The target is a flavodoxin-like domain-containing protein from an Acidimicrobiaceae bacterium.

Target sequence: MNVLVTYSSRSGNTERTAEYIGGEFASRGHDVLVRPWDGLDFAEVSAADLVCVGTWVHGLFVVGQHAADTDRLRKMPMLWNKPVAAFMTYALNAGQAIDDMAEFLEQDMGANVIAGQSMRAKDAAKLVPGFVDDVLARVKVTA

Starting nanobody, numbered sequentially along the chain: EVQLVESGGGLVQAGGSLRLSCVASGITFEGLEVAWYRQPPGNERDWVATIKRKTTKYADSVKGRFTVSRDNAKNTLYLQMNSLEPEDTATYYCWDKILNIWGQGTLVTVSS

Modelled complex:
């Protein structure tokens, strides 16, 4: 299937995680495109059977741990009923930020969010195979 | 391999409390719709509570007494059961909606 992995990254952690995810899907025989959020082509989104959307955890306080860069998320093409897997990178504590991201993707972008995982940035390469296993299992039953 | 494993069931007197846990392996619950169901002895499986992201919903029979929650870091779904009554006696199951998979269940017995 056609897999789009799109991300916003501040320090490169989310970009590197997106590259790991793309590589894992490709090693399993899928057609993969890895692109930052900025400059996404509507045709690339439309052609995707699955979209993985990733950003990093922002904030240091109880109410401040949330998905970063959501204002730039609004510049993405709409995701009307597209199967979406959300991922987030964090340094210390993810909190509940992925819940906010998943809600935004569904309510504001129209996505069908089927999977989600927060990954500590230094563990991303180790965690990505399990994430891709989970996403593939869930895509299979949502088709 | 994907598994859901419930724990925390047991025997409790009416008016008591229990906290159930459901740990997922091979999948993650983060941000997704998961639920608690229960099957009283000799009866059909009944919906108890659902959590999706931060939104929770409850069956009328448990509102105000039960609380569902999730710890994304531990990949664990919880059910806090307070003011237990004999009619709460059941095997309790967790359920992942998208995969349509169930745990093996944990038995709760509430004595009068």
């Amino acid at each position: 299937m056609n897999v789009l992995v799109t991300y916003s990254s501040r320090s490169g952690n989310t970009e590197r995680t997106a590259e790991y995810i793309g590589g894992e899907f490709a090693s399993r025989g899928h057609d993969v495109l890895v692109r930052p959020w900025d400059g996404l082509d509507f045709a690339e989104v439309s052609a995707a059977d699955l979209v993985c959307v990733g950003t990093w955890v922002h904030g240091l306080f109880v109410v401040g741990q949330h998905a970063a860069d959501t204002d730039r998320l609004r510049k993405m093409p709409m995701l009307w009923n597209k199967p979406v897997a959300a991922f987030m990178t964090y340094a210390l504590n993810a909190g509940q930020a992925i819940d906010d991201m998943a809600e935004f993707l569904e309510q504001d972008m129209g996505a069908n969010v089927i999977a989600g995982q927060s990954m500590r940035a230094k563990d991303a390469a180790k965690l990505v195979p399990g994430f891709v296993d989970d996403v593939l299992a869930r895509v299979k039953v949502t088709a | 391999e994907v598994q859901l494993v419930e724990s925390g069931g047991g025997l409790v007197q009416a008016g008591g409390s229990l906290r159930l846990s459901c740990v997922a392996s091979g999948i993650t619950f983060e941000g997704l719709e998961v639920a608690w169901y229960r099957q009283p002895p000799g009866n059909e499986r009944d919906w108890v509570a659902t959590i999706k992201r931060k939104t929770t919903k409850y069956a009328d029979s448990v509102k105000g007494r039960f609380t569902v929650s999730r710890d994304n870091a531990k990949n664990t779904l919880y059910l806090q059961m307070n003011s237990l009554e004999p009619e709460d006696t059941a095997t309790y199951y967790c359920w992942d909606k998208i995969l349509n998979i169930w745990g093996q269940g944990t038995l709760v017995t509430v004595s009068s």

All structures and effects on binding described here are a prediction model's presumably reasonable estimates, and none has been measured.

The first mutant carries the swap Ile98Met in the binder's CDR3, and its predicted affinity is lower than that of the starting design, which remains the template. The isoleucine rests against target Ile114 and Arg138. Methionine keeps these partners and reaches target Val141, as does the neighboring binder Leu99, but binder Thr28 loses its backbone hydrogen bond to target Asp134. The longer, more flexible side chain may gain its extra contact at the expense of the fit in CDR1.

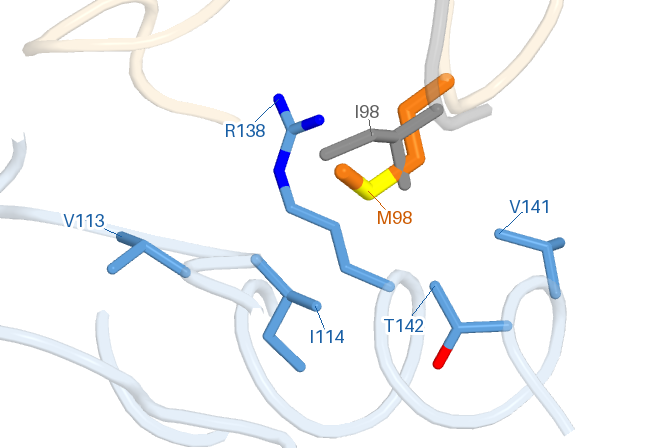
Ile98Met is shown with the old side chain in gray, the new one in orange, and target residues including Ile114, Arg138 and Val141 in blue. Throughout, dashed lines are the polar contacts of just the one model drawn; some don't hold up in repeat predictions, and the text doesn't count them.

Combining Lys54Asn in CDR2 with Leu99Ile in CDR3 is expected to reduce affinity, so neither swap is kept. Binder Lys54 lies against target Gln96 and forms a salt bridge with target Asp100, whereas the short, neutral asparagine only grazes that area. Isoleucine at position 99 preserves the leucine's contacts with target Ala137 and Arg138, and Arg70 in the binder's framework gains a salt bridge to target Asp99. Losing the lysine's charge pair is the likelier cause, although the swaps are not tested separately.

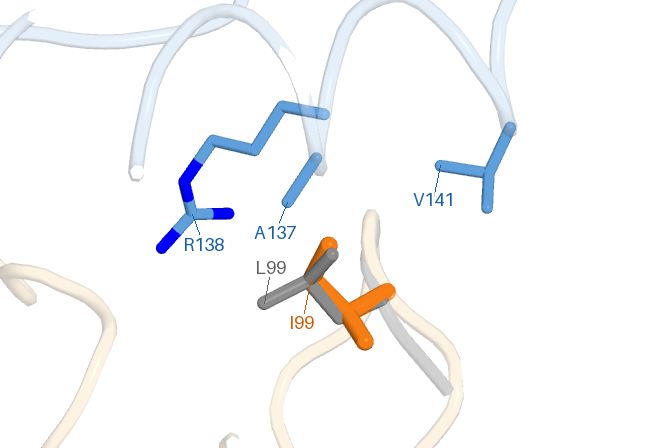
Leu99Ile is shown beside target Ala137, Arg138 and Val141.

With Ile27Tyr in CDR1, predicted affinity is far lower, and the template stands. The binder's isoleucine sits against Asp134 on a target helix. The tyrosine mutant has no reliably predicted binding mode, so its contacts cannot be compared. A large, rigid aromatic ring may simply be too much for a site that accommodates an aliphatic side chain.

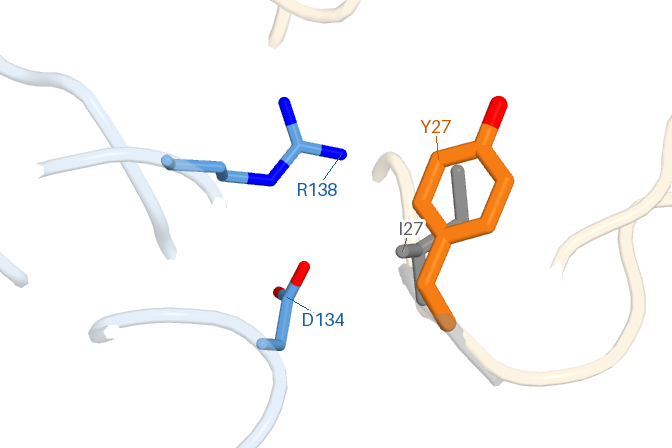
Ile27Tyr is shown near target Asp134 and Arg138.

The next mutant pairs Lys52Ser in CDR2 with Ile98Asn in CDR3. It is expected to reduce affinity sharply and is set aside. Serine gives up the salt bridge from binder Lys52 to target Glu106 and finds no stable partner. Asparagine hydrogen bonds to target Arg138 but loses the nonpolar contact with target Ile114. Adjustments elsewhere, including a hydrogen bond from binder Arg53 to the backbone of target Val113, evidently do not compensate. Either the lost charge pair or the lost hydrophobic contact could be responsible.

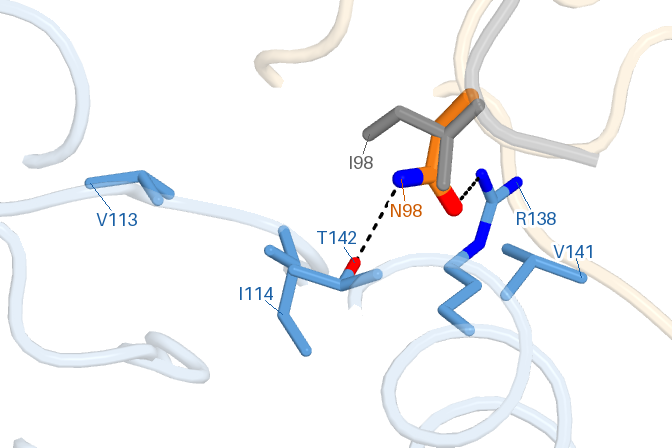
Ile98Asn is shown among target residues including Val113, Ile114 and Arg138.

When Lys52Ser is instead combined with Glu30Asp in CDR1, predicted affinity is essentially unchanged, and the template is retained. Binder Glu30 contacts target Ile98, Gln117 and Ser118, hydrogen bonding to both the backbone and the side chain of the serine. The shorter aspartate keeps the backbone bond, still meets target Ile98 and Gln117, and also touches Gly116. Since the salt bridge to target Glu106 is again absent, this time at no net cost, Ile98Asn becomes the main suspect in the preceding mutant.

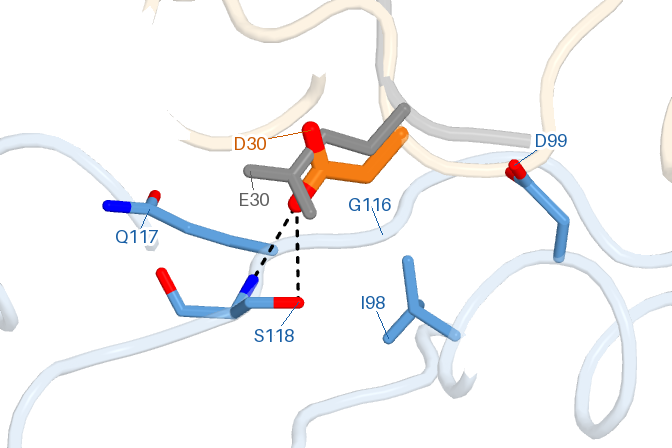
Glu30Asp is shown beside target residues including Ile98, Gln117 and Ser118.

Two CDR1 swaps, Thr28Ala and Leu32Ser, together give a lower predicted affinity and are not adopted. Alanine keeps the threonine's contact with target Gln117 and its backbone hydrogen bond to Asp134, but loses the one to Arg138. Serine hydrogen bonds to target Arg138, yet no longer covers Ile114, Ala115 and Arg138 as the leucine does. Binder Gly31 also trades its hydrogen bond with target Asp99 for one with the backbone of Gly116. A polar bond is probably a poor substitute for the leucine's nonpolar surface, though the alanine may share the blame.

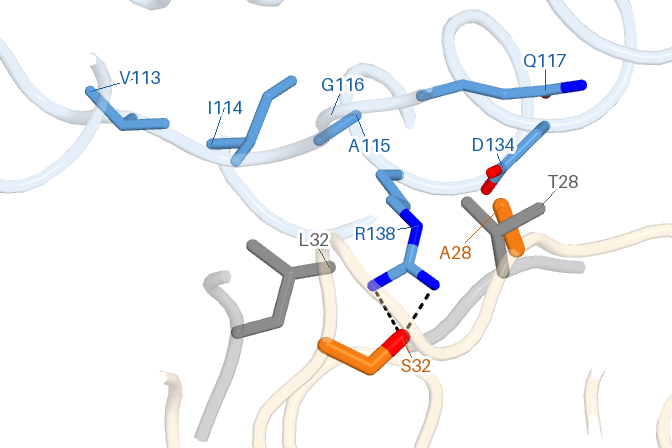
Thr28Ala and Leu32Ser are shown with target residues including Ile114, Ala115, Gln117, Asp134 and Arg138.

Introducing Gly26Leu and Glu30Pro into CDR1 is expected to reduce affinity greatly, leaving the template as it is. In the template, binder Gly26 only brushes target Asp134, while Glu30 holds on to target Ser118. The mutant cannot be placed on the target with confidence. Proline removes the hydrogen bonding carboxylate and constrains the backbone, and replacing glycine restricts it further, so either swap could distort the loop.

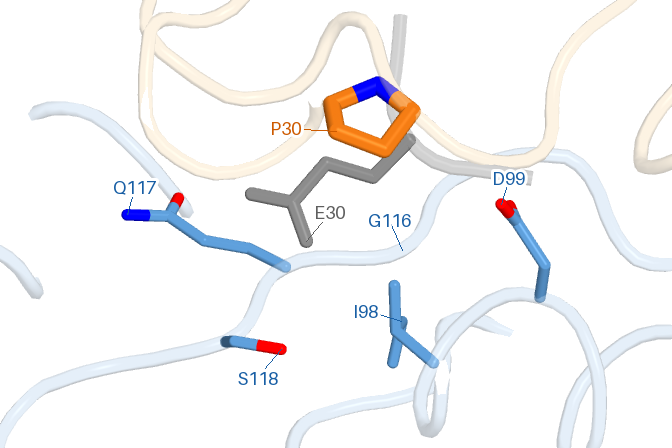
Glu30Pro is shown near target residues including Ile98, Gln117 and Ser118.

For the single swap Leu32Arg, predicted affinity is much lower, and the leucine stays. No dependable complex emerges, but the leucine's surroundings suggest a reason. Arginine would put a positive charge against the nonpolar target Ile114 and Ala115, and next to the like charge of target Arg138. Together with the serine mutant, this points to a preference for a hydrophobic side chain at binder position 32.

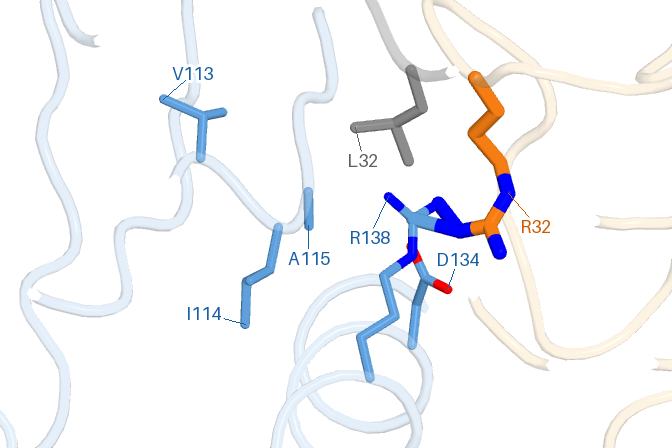
Leu32Arg is shown near target residues including Ile114, Ala115 and Arg138.

A mutant with Glu30Tyr in CDR1 and Asp96Ser in CDR3 has far lower predicted affinity and is discarded. Its position on the target is uncertain. Tyrosine puts a bulky ring in place of the carboxylate that bonds to target Ser118, and serine removes the charge with which binder Asp96 forms a salt bridge to target Arg138. With both polar anchors altered at once, their contributions cannot be separated.

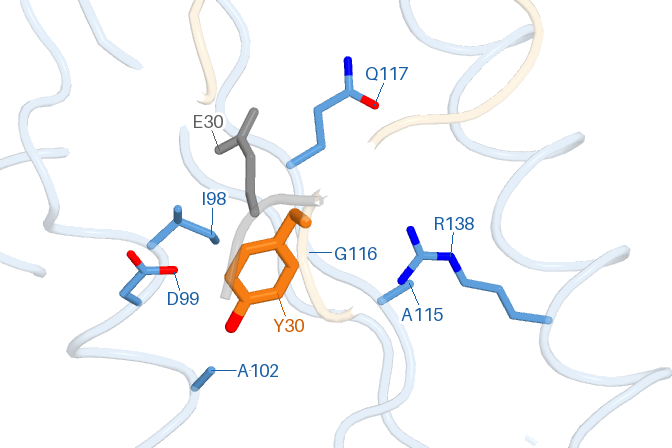
Glu30Tyr is shown among target residues including Ile98, Gly116 and Gln117.

Lys52Tyr in CDR2 together with Leu99Pro in CDR3 is expected to reduce affinity severely, so the template is unchanged. Again no convincing binding mode is found. The lysine's salt bridge to target Glu106 has already appeared dispensable, although tyrosine adds bulk that serine does not. Proline, for its part, would shorten the side chain that rests on target Ala137 and Arg138, and could bend CDR3 right beside binder Ile98.

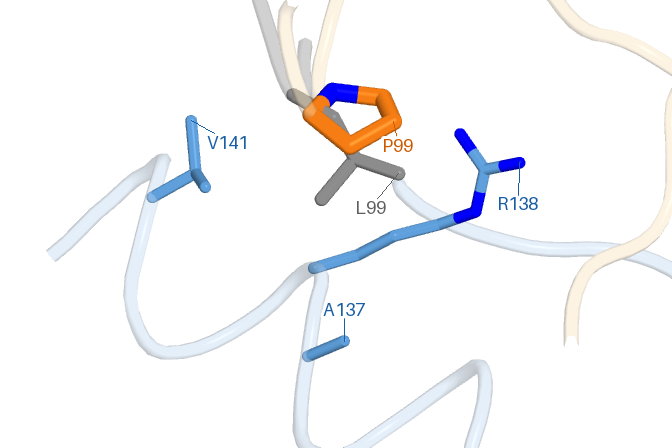
Leu99Pro is shown beside target Ala137, Arg138 and Val141.

With Ile27Leu in CDR1 and Thr55Lys in CDR2, predicted affinity is higher, and this mutant becomes the template. Leucine only skims target Asp134 and Arg138, where isoleucine rests directly against Asp134. Binder Thr55 has no consistent partner, but lysine reaches target Glu103 and forms a salt bridge. That residue shares an acidic helix with Asp99, Asp100 and Glu106, a natural match for a long, positive side chain. The new salt bridge is the more plausible source of the gain, though neither swap is tested alone.

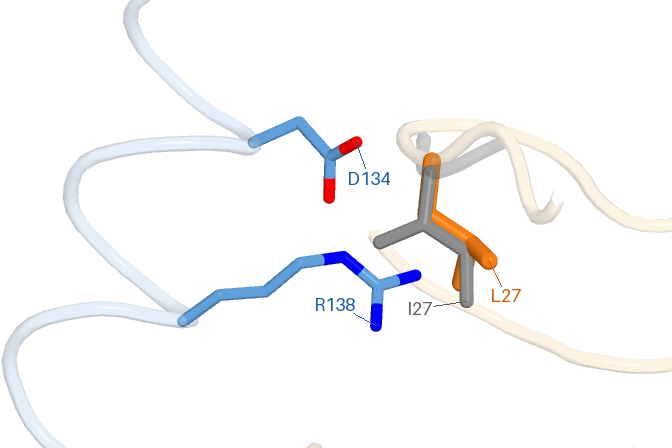
Ile27Leu is shown near target Asp134 and Arg138.

Applying Leu27Ile and Asp96Asn to this template gives a much lower predicted affinity, and both swaps are dropped. The mutant lacks a trustworthy modelled complex. Isoleucine merely restores the starting residue, which directs suspicion to binder position 96. Asparagine has nearly the shape of aspartate but no charge, so it cannot form the salt bridge with target Arg138. That charge appears important, a reading consistent with the earlier mutant containing Asp96Ser.

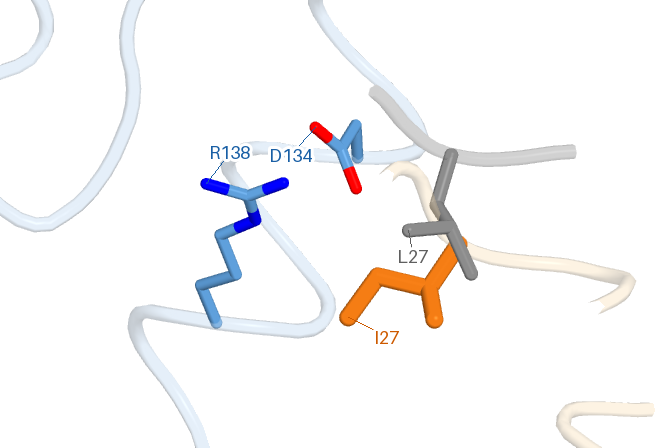
Leu27Ile is shown near target Asp134 and Arg138.

The pair Glu30Ser in CDR1 and Arg53Phe in CDR2 leaves predicted affinity about the same, and the template is kept. Serine touches target Ile98 but loses the glutamate's contact with Gln117 and its hydrogen bonds to Ser118. In this template, binder Arg53 lies along target Asp99, Ala102, Glu103 and Glu106, forming salt bridges with the glutamates. Phenylalanine gives up those bridges and the Asp99 contact while still covering the other residues, and binder Arg70 pairs with target Asp99. Such a result could reflect two harmless swaps or two effects that cancel.

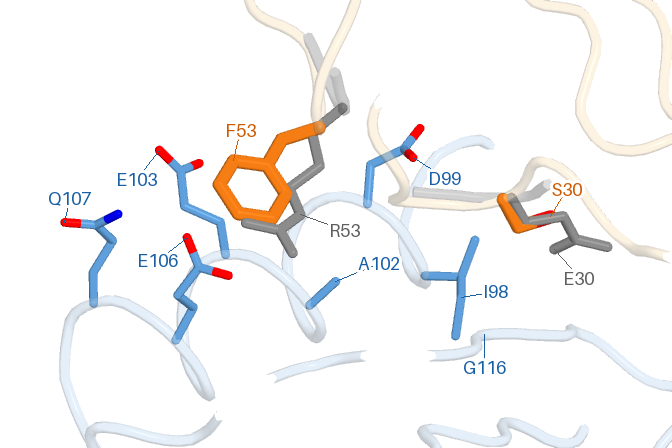
Arg53Phe and Glu30Ser are shown with target residues including Ile98, Ala102, Glu103 and Glu106.

On its own, Glu30Ser is expected to reduce affinity substantially, so the template keeps its glutamate. The serine again touches only target Ile98, with the hydrogen bonds to Ser118 gone. Binder Lys54 also loses contact with target Asp99, and the salt bridge from binder Arg70 appears without rescuing the design. Serine is probably too short to bond where glutamate and aspartate can. Because this mutant differs from the preceding one only at position 53, Arg53Phe must be offsetting the predicted loss there.

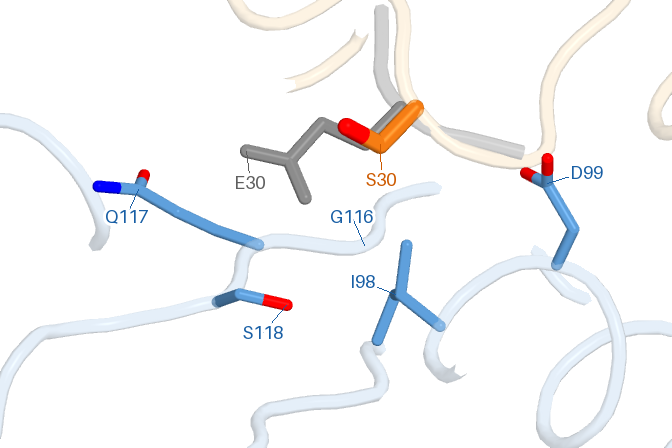
Glu30Ser is shown beside target residues including Ile98, Gln117 and Ser118.

Combining Leu27Ile with Arg53Phe is expected to enhance affinity, and both swaps pass into a new template. Isoleucine restores the closer contact with target Asp134. Phenylalanine lies on target Ala102, Glu103 and Glu106, while binder Arg70 bridges to target Asp99. Even an acidic helix offers nonpolar surface, here the alanine's methyl group and the glutamates' methylene groups, and a ring may cover it better than a flexible arginine. The two Glu30Ser mutants support a benefit from phenylalanine, but the isoleucine's share remains unknown.

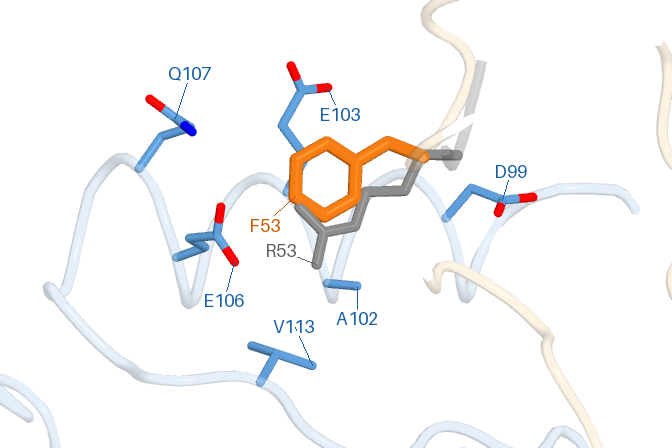
Arg53Phe is shown against target residues including Ala102, Glu103 and Glu106.

With Thr28Ser in CDR1, predicted affinity is higher, and the swap is carried forward. Serine keeps the threonine's hydrogen bond to the backbone of target Gly116, its contact with Gln117, and the bonds from its own backbone to Asp134 and Arg138. It loses a side-chain hydrogen bond to Asp134, so the contacts do not explain the gain. Removing the methyl group while keeping the hydroxyl may let the loop settle more easily.

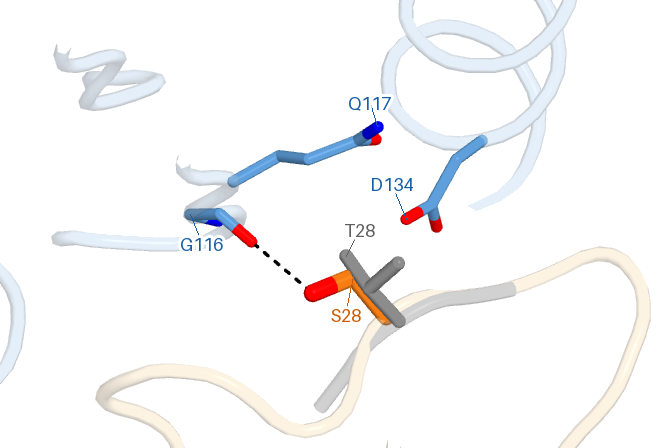
Thr28Ser is shown beside target Gly116, Gln117 and Asp134.

This last mutant is the best design overall. It differs from the start by Thr28Ser, Arg53Phe and Thr55Lys, its interface is modelled with confidence, and its predicted affinity is much higher.

Final sequence: EVQLVESGGGLVQAGGSLRLSCVASGISFEGLEVAWYRQPPGNERDWVATIKFKKTKYADSVKGRFTVSRDNAKNTLYLQMNSLEPEDTATYYCWDKILNIWGQGTLVTVSS

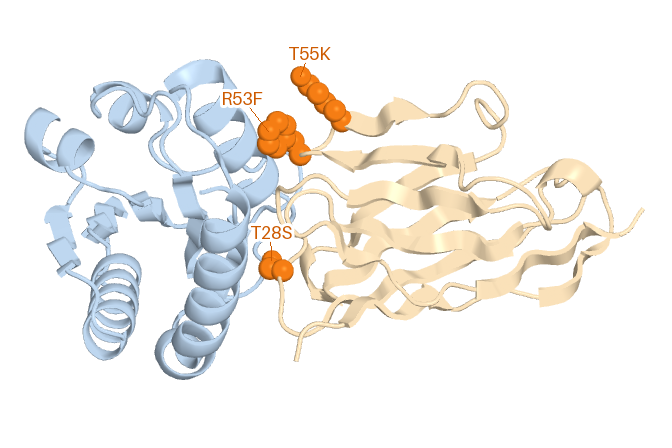
The whole final complex is shown with the target in pale blue, the binder in pale orange, and the side chains that differ from the start as orange spheres.

Against this target, the predictions favor a binder that surrounds target Arg138 with a negative charge at position 96 and aliphatic side chains at 32, 98 and 99, with binder Leu32 and Ile98 also covering target Ile114. Along the target strand from Gly116 to Ser118, they favor a small hydroxyl residue at binder position 28 and a carboxylate at 30, with an aliphatic residue at 27 beside target Asp134. On the acidic helix, they favor phenylalanine at binder position 53 over target Ala102, accompanied by lysines at 54 and 55 that pair with target Asp100 and Glu103. Binder Lys52 appears more replaceable.

The predictions disfavor tyrosine at binder position 27, serine at 30, arginine at 32 and methionine at 98. Less directly, since the evidence comes from paired swaps, they argue against neutralizing binder Asp96 or Lys54, putting small polar residues at 32 or 98, and introducing proline or tyrosine at the other loop positions where these were tried.